# Supplementary Note: Sequence Variants of a Minibinder against a PIN Domain-Containing Protein

The target is a PIN domain-containing protein from Euryarchaeota archaeon.

Target sequence: MPTKAVLDSNVFLFGFERPRSNSHRILEKLAAGELRGVVTDRIVREVIGYLRKYYGKDLAVQFRGYILSTCDLILEADLDVRSDLVFLVGEKDAGALAAARALGLARLVSTDRDFARAPERRTPREFLVELREKPAPSDE

Starting binder sequence: NEEEEFKKKLKKLLKEFAKLFGISFEEVREIVKKFIKGGVSEKKVINQIEFEILTLAAQKKKK

No binding was measured for this note; the structures and the effects described are all computed by a structure prediction model.

## 1. F17→L + T55→V

Variant F17→L + T55→V, scored against the target: a predicted gain in affinity. Both swaps enter the parent sequence. Position 17 lies on the binder's helix 1, where F17 packs against the target's Q62, and L17 keeps that contact. Position 55 lies on helix 3; T55 touches the target's P19 and H24, while V55 retains only H24. The binder's Q59 also loses a hydrogen bond to the backbone of the target's E17. The listed contacts therefore shrink and do not explain the gain, which cannot be divided between the two swaps.

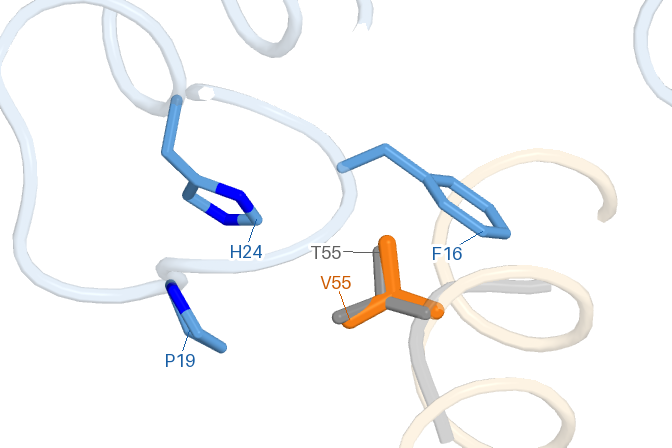
Close-up of T55→V, with the old side chain in gray, the new one in orange and the target's F16, P19 and H24 in blue. The close-ups each come from a single predicted structure, whose polar contacts are dashed; some don't hold up in repeat predictions, and the text doesn't count them.

## 2. K62→Q

For binding to the target, K62→Q is predicted to be inconsequential, and K62 stays. This residue sits near the C-terminal end of the binder's helix 3. K62 hydrogen-bonds to the backbone of the target's E17. Q62 gives that up, but hydrogen-bonds to the target's Y55 and packs against it. One polar interaction appears to stand in for another, which would fit the level result.

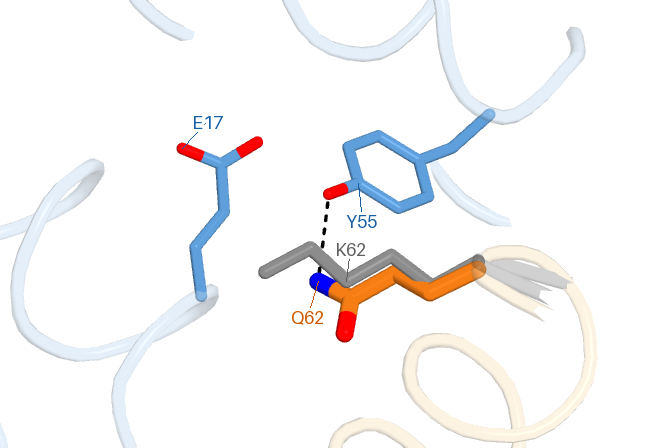
Close-up of K62→Q, with the target's E17 and Y55.

## 3. L20→R + L54→H

Once the L20→R + L54→H variant is considered, binding of the binder to the target is expected to decrease greatly relative to the running best. The parent sequence is unchanged. L20, on helix 1, packs against the target's D58; L54, on helix 3, packs against the target's Q62 and F63. With both replaced, the model finds no reliable placement for the binder, so the new side chains have no contacts to interpret. Exchanging two apolar side chains for polar ones probably weakens the apolar packing, but the pair does not show which swap matters more.

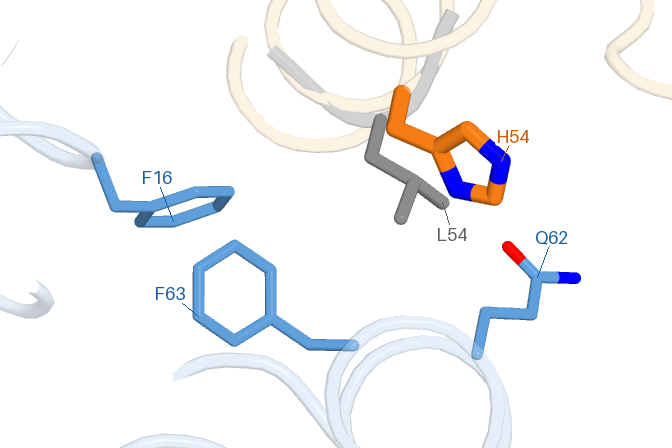
Close-up of L54→H, with the target's F16, Q62 and F63.

## 4. A57→L

Introduced into the binder, A57→L gives a predicted affinity that is severely compromised, and A57 is kept. This helix 3 alanine only grazes the target's L59. With leucine in its place, the binder no longer settles into a dependable predicted position. The likely reason is size: the larger side chain may not fit where a methyl group does.

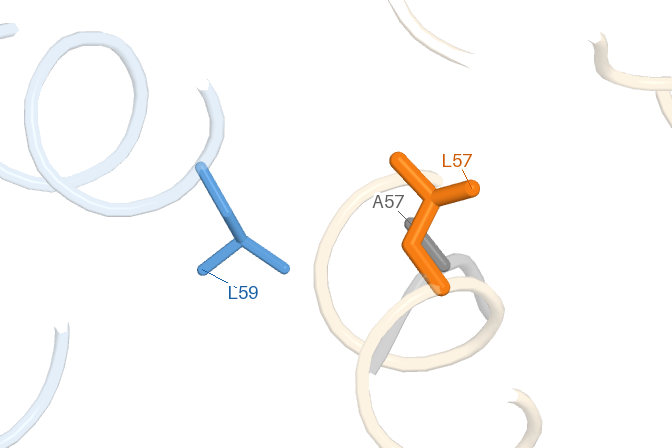
Close-up of A57→L, with the target's L59.

## 5. Q48→W

With Q48→W, the binder is expected to bind much less tightly, so the parent sequence keeps Q48. Q48 is on helix 3 and packs against two small target residues, A31 and A32. The tryptophan variant yields no trustworthy pose, leaving its contacts unknown. A side chain this bulky may be too large for the space beside the two alanines.

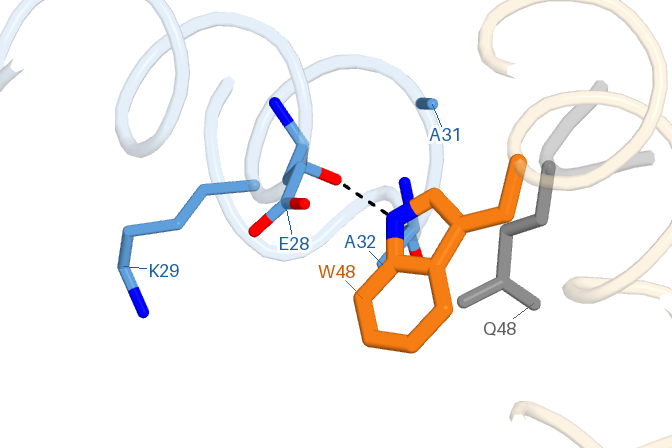
Close-up of Q48→W, with the target's E28, K29, A31 and A32.

## 6. E50→L

Variant E50→L, scored against the target: a predicted gain in affinity. L50 joins the parent sequence. On helix 3, E50 makes no lasting contact with the target, whereas L50 packs against the target's Y66. Nearby, V55 gains contact with the target's F16. There are losses too: Q59 leaves P19, and K62 drops its hydrogen bond to the backbone of E17. An apolar side chain probably suits the aromatic face of Y66 better than a charged one.

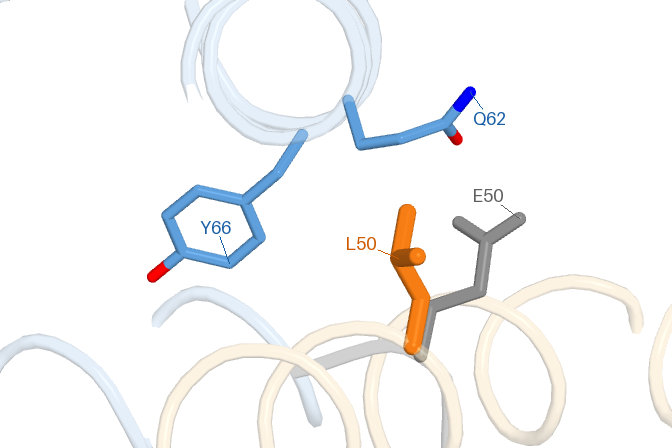
Close-up of E50→L, with the target's Q62 and Y66.

## 7. K62→R

For binding to the target, K62→R is predicted to be inconsequential, and K62 remains. In the current parent sequence, K62 packs against the target's Y55. R62 hydrogen-bonds to Y55 and to the backbone of E17, and also forms a salt bridge with E17. These added polar contacts bring no predicted benefit, and the contacts alone do not say why.

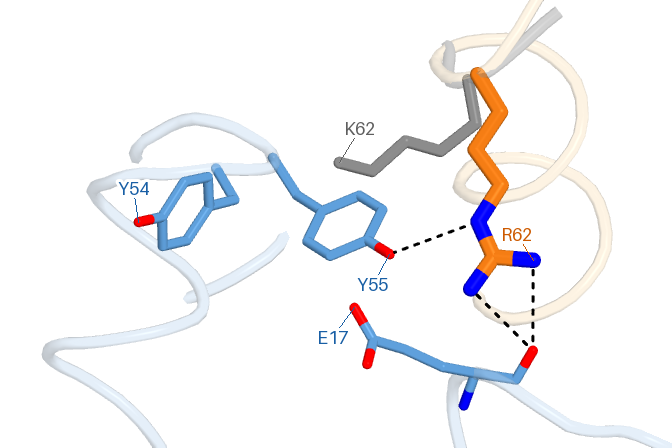
Close-up of K62→R, with the target's E17, Y54 and Y55.

## 8. L50→E + V55→N

Once the L50→E + V55→N variant is considered, binding of the binder to the target is expected to decrease relative to the running best. Neither swap is kept. E50 loses the packing of L50 on the target's Y66, and N55 makes only marginal contact with F16 and H24, where V55 packs firmly. N47 loses a hydrogen bond to the target's S69, and F51 moves off F63 but gains A31. L20 and K44 pick up contacts with Q62 and G33. Replacing two apolar side chains with polar ones likely costs more than these gains return. The earlier E50→L result suggests that position 50 contributes, but the share of V55→N is not isolated.

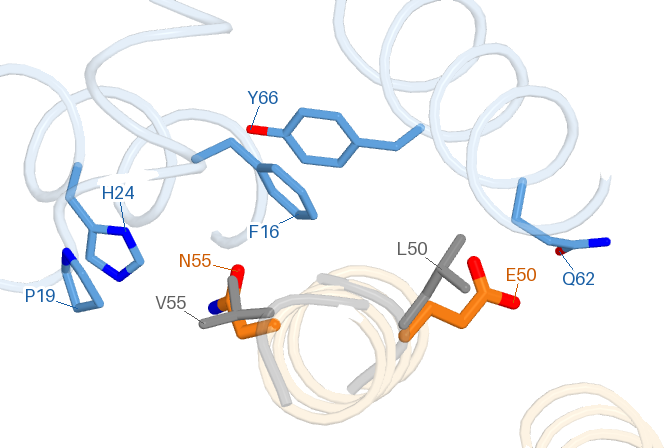
Close-up of L50→E and V55→N, with the target's F16, P19, H24, Q62 and Y66.

## 9. F21→W

Introduced into the binder, F21→W gives a predicted affinity that is compromised, and F21 stays. F21 is on helix 1 and packs against the target's D58, L59 and Q62. W21 touches the same three residues. The differences lie elsewhere: L50 loses Y66 and V55 loses F16, while Q59 regains P19. The larger ring may shift the binder slightly, at the expense of helix 3 packing.

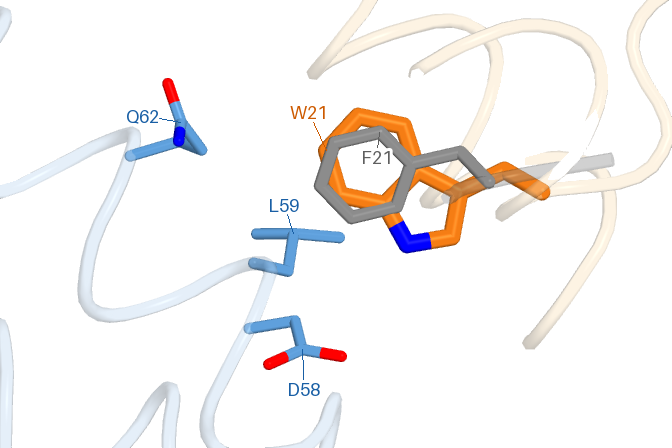
Close-up of F21→W, with the target's D58, L59 and Q62.

## 10. L17→I

With L17→I, the binder is expected to bind less tightly, and L17 is retained. L17 packs against the target's Q62 from helix 1; I17 scarcely reaches it. L50 also loses its contact with Y66. Isoleucine is as apolar as leucine, so the difference probably lies in the side chain's shape.

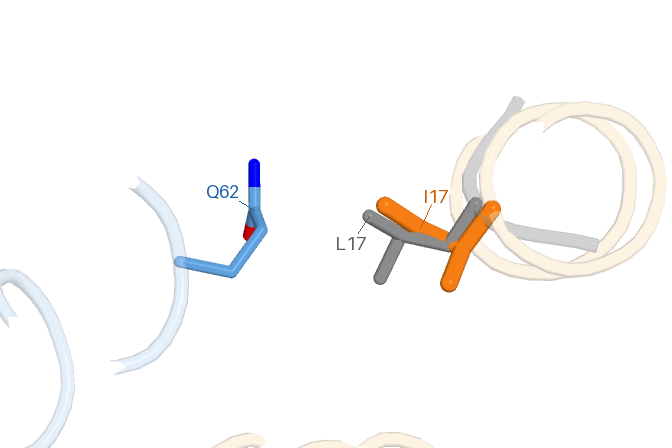
Close-up of L17→I, with the target's Q62.

## 11. A57→G

Variant A57→G, scored against the target: a predicted loss in affinity. The parent sequence keeps A57. Alanine and glycine both make only slight contact with the target's L59, but F21 loses Q62 and V55 loses F16. Glycine makes a helix more flexible, which may loosen the packing around it.

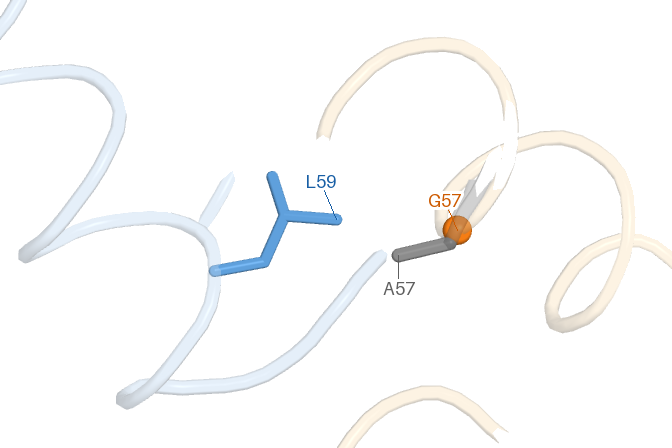
Close-up of A57→G, with the target's L59.

## 12. A57→P

For binding to the target, A57→P is predicted to be very harmful, and A57 again stays. The alanine's contact with the target's L59 is minor, yet with proline the model offers no credible binding pose. Proline disrupts helices, and position 57 is within helix 3, so damage to the binder's own fold is the probable cause.

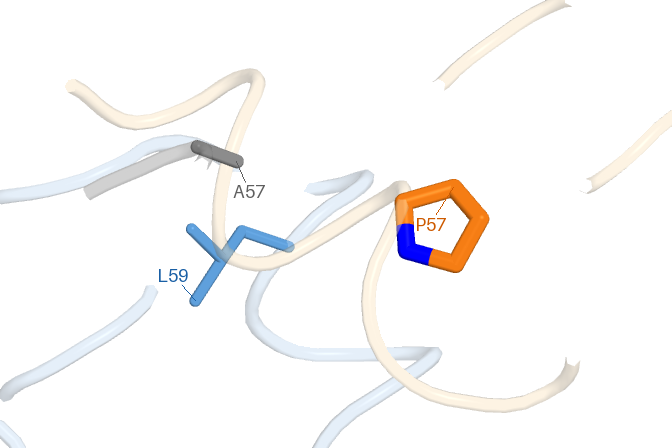
Close-up of A57→P, with the variant laid onto the earlier design's pose and the target's L59 shown.

## 13. K61→I

Once the K61→I variant is considered, binding of the binder to the target is expected to increase relative to the running best. I61 enters the parent sequence. K61, late in helix 3, packs against the target's Y55. I61 holds that contact and adds L59, which L54 now touches as well; K44 loses A32. An apolar side chain is probably the better match for this tyrosine and leucine.

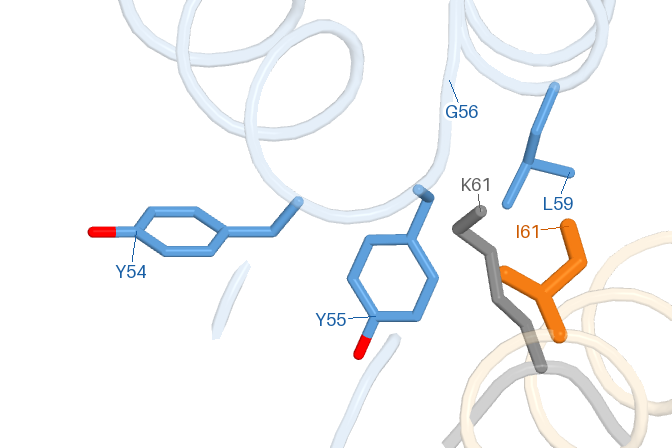
Close-up of K61→I, with the target's Y54, Y55, G56 and L59.

## 14. Q48→K

Introduced into the binder, Q48→K gives a predicted affinity that is severely compromised, so Q48 stays. K48 packs against the same target residues as Q48, A31 and A32. Further along helix 3, L54 loses L59 and V55 loses H24. A positive charge is probably poorly suited to the apolar surface of two alanines.

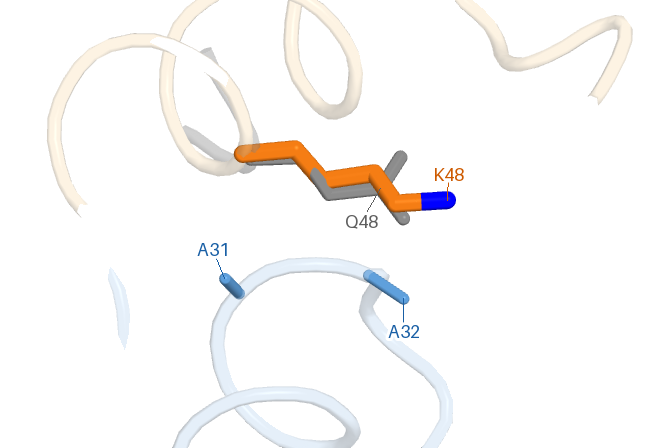
Close-up of Q48→K, with the target's A31 and A32.

## 15. L54→F + A58→Y

With L54→F + A58→Y, the binder is expected to bind much less tightly, and both original residues are kept. On helix 3, L54 packs against the target's L59, Q62 and F63, and A58 against F16 and Y55. The double variant has no pose that can be relied on. Two added aromatic rings may be too much bulk for this part of the interface, though the pair does not reveal whether one swap alone is responsible.

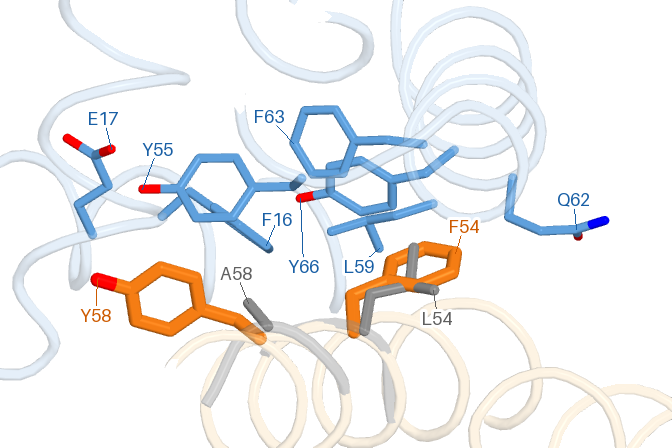
Close-up of L54→F and A58→Y, with the target's F16, E17, Y55, L59, Q62, F63 and Y66.

## 16. F21→Y

Variant F21→Y, scored against the target: a predicted loss in affinity. F21 remains in the parent sequence. Y21 gains a hydrogen bond to the backbone of the target's L59 and still packs against that residue, but it gives up D58 and Q62. L54 also loses L59. The new hydrogen bond apparently does not repay the lost packing.

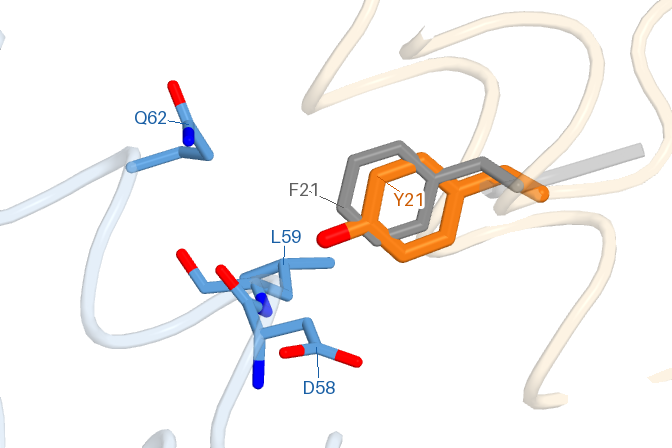
Close-up of F21→Y, with the target's D58, L59 and Q62.

## 17. A58→L

For binding to the target, A58→L is predicted to be beneficial, and L58 is carried forward. A58 packs against the target's F16 and Y55. L58 keeps both and adds E17, L59 and F63. Around it, F51 gains F16, L54 exchanges L59 for Y66, and Q59 gains a hydrogen bond to the backbone of F16, while V55 loses F16. The larger apolar side chain probably fills this mostly apolar site better than alanine does.

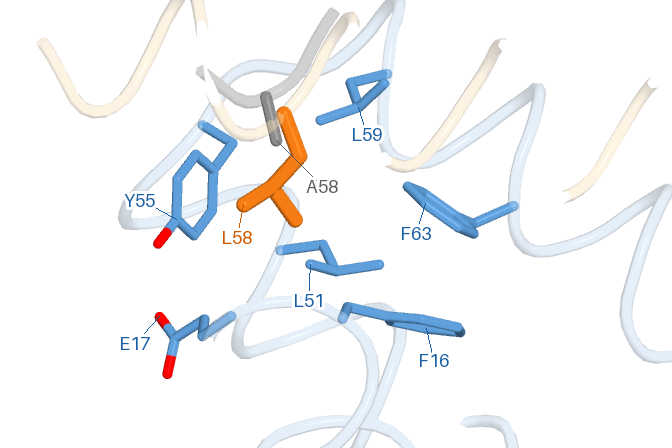
Close-up of A58→L, with the target's F16, E17, L51, Y55, L59 and F63.

## 18. L17→V

Once the L17→V variant is considered, binding of the binder to the target is expected to decrease greatly relative to the running best. L17 stays. V17 has no lasting contact with the target, so the packing on Q62 disappears; L54 also loses Y66 and I61 loses L59. Valine is shorter than leucine and probably cannot reach Q62.

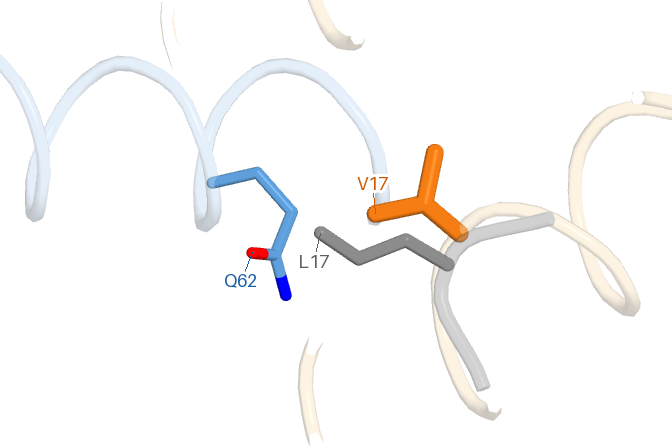
Close-up of L17→V, with the target's Q62.

## Final sequence

The best design carries F17→L, T55→V, E50→L, K61→I and A58→L, and its predicted affinity is far better than that of the starting sequence.

Final binder sequence: NEEEEFKKKLKKLLKELAKLFGISFEEVREIVKKFIKGGVSEKKVINQILFEILVLALQKIKK

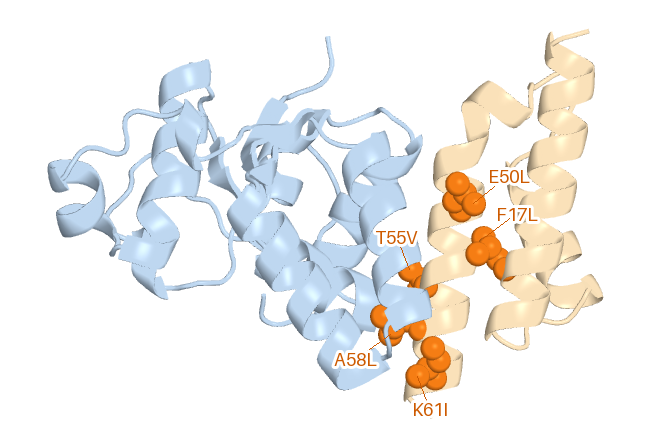
The whole final complex, with the target in pale blue, the binder in pale orange and the side chains that differ from the start as orange spheres.

## What this target wants from a binder

The predictions favor an apolar strip along helix 3, supported by helix 1. On helix 3, F51 lies at the center, touching the target's F16, H24, L27, E28, A31 and Y66, though it is never varied. Leucine is favored at position 50, beside Y66, and at position 58, among F16, Y55, L59 and F63. Isoleucine is preferred to lysine at position 61, against Y55 and L59.

On helix 1, position 17 favors leucine over isoleucine or valine, and position 21 favors phenylalanine over tryptophan or tyrosine. Position 57 calls for alanine: leucine, glycine and proline all fare worse. Position 48, beside A31 and A32, favors glutamine over tryptophan or lysine. Position 62 tolerates lysine, glutamine or arginine about equally.

Some lessons remain tentative. Valine at 55 and leucine at 20 and 54 belong to the best design, but their alternatives are tested only in pairs. The binder's E52 sits near the target's E28, a like-charge pairing that no variant addresses.

The patterns to avoid are added bulk at positions 48 and 57, charge against the two alanines, proline within helix 3, and extra hydrogen bonds bought at the cost of apolar packing.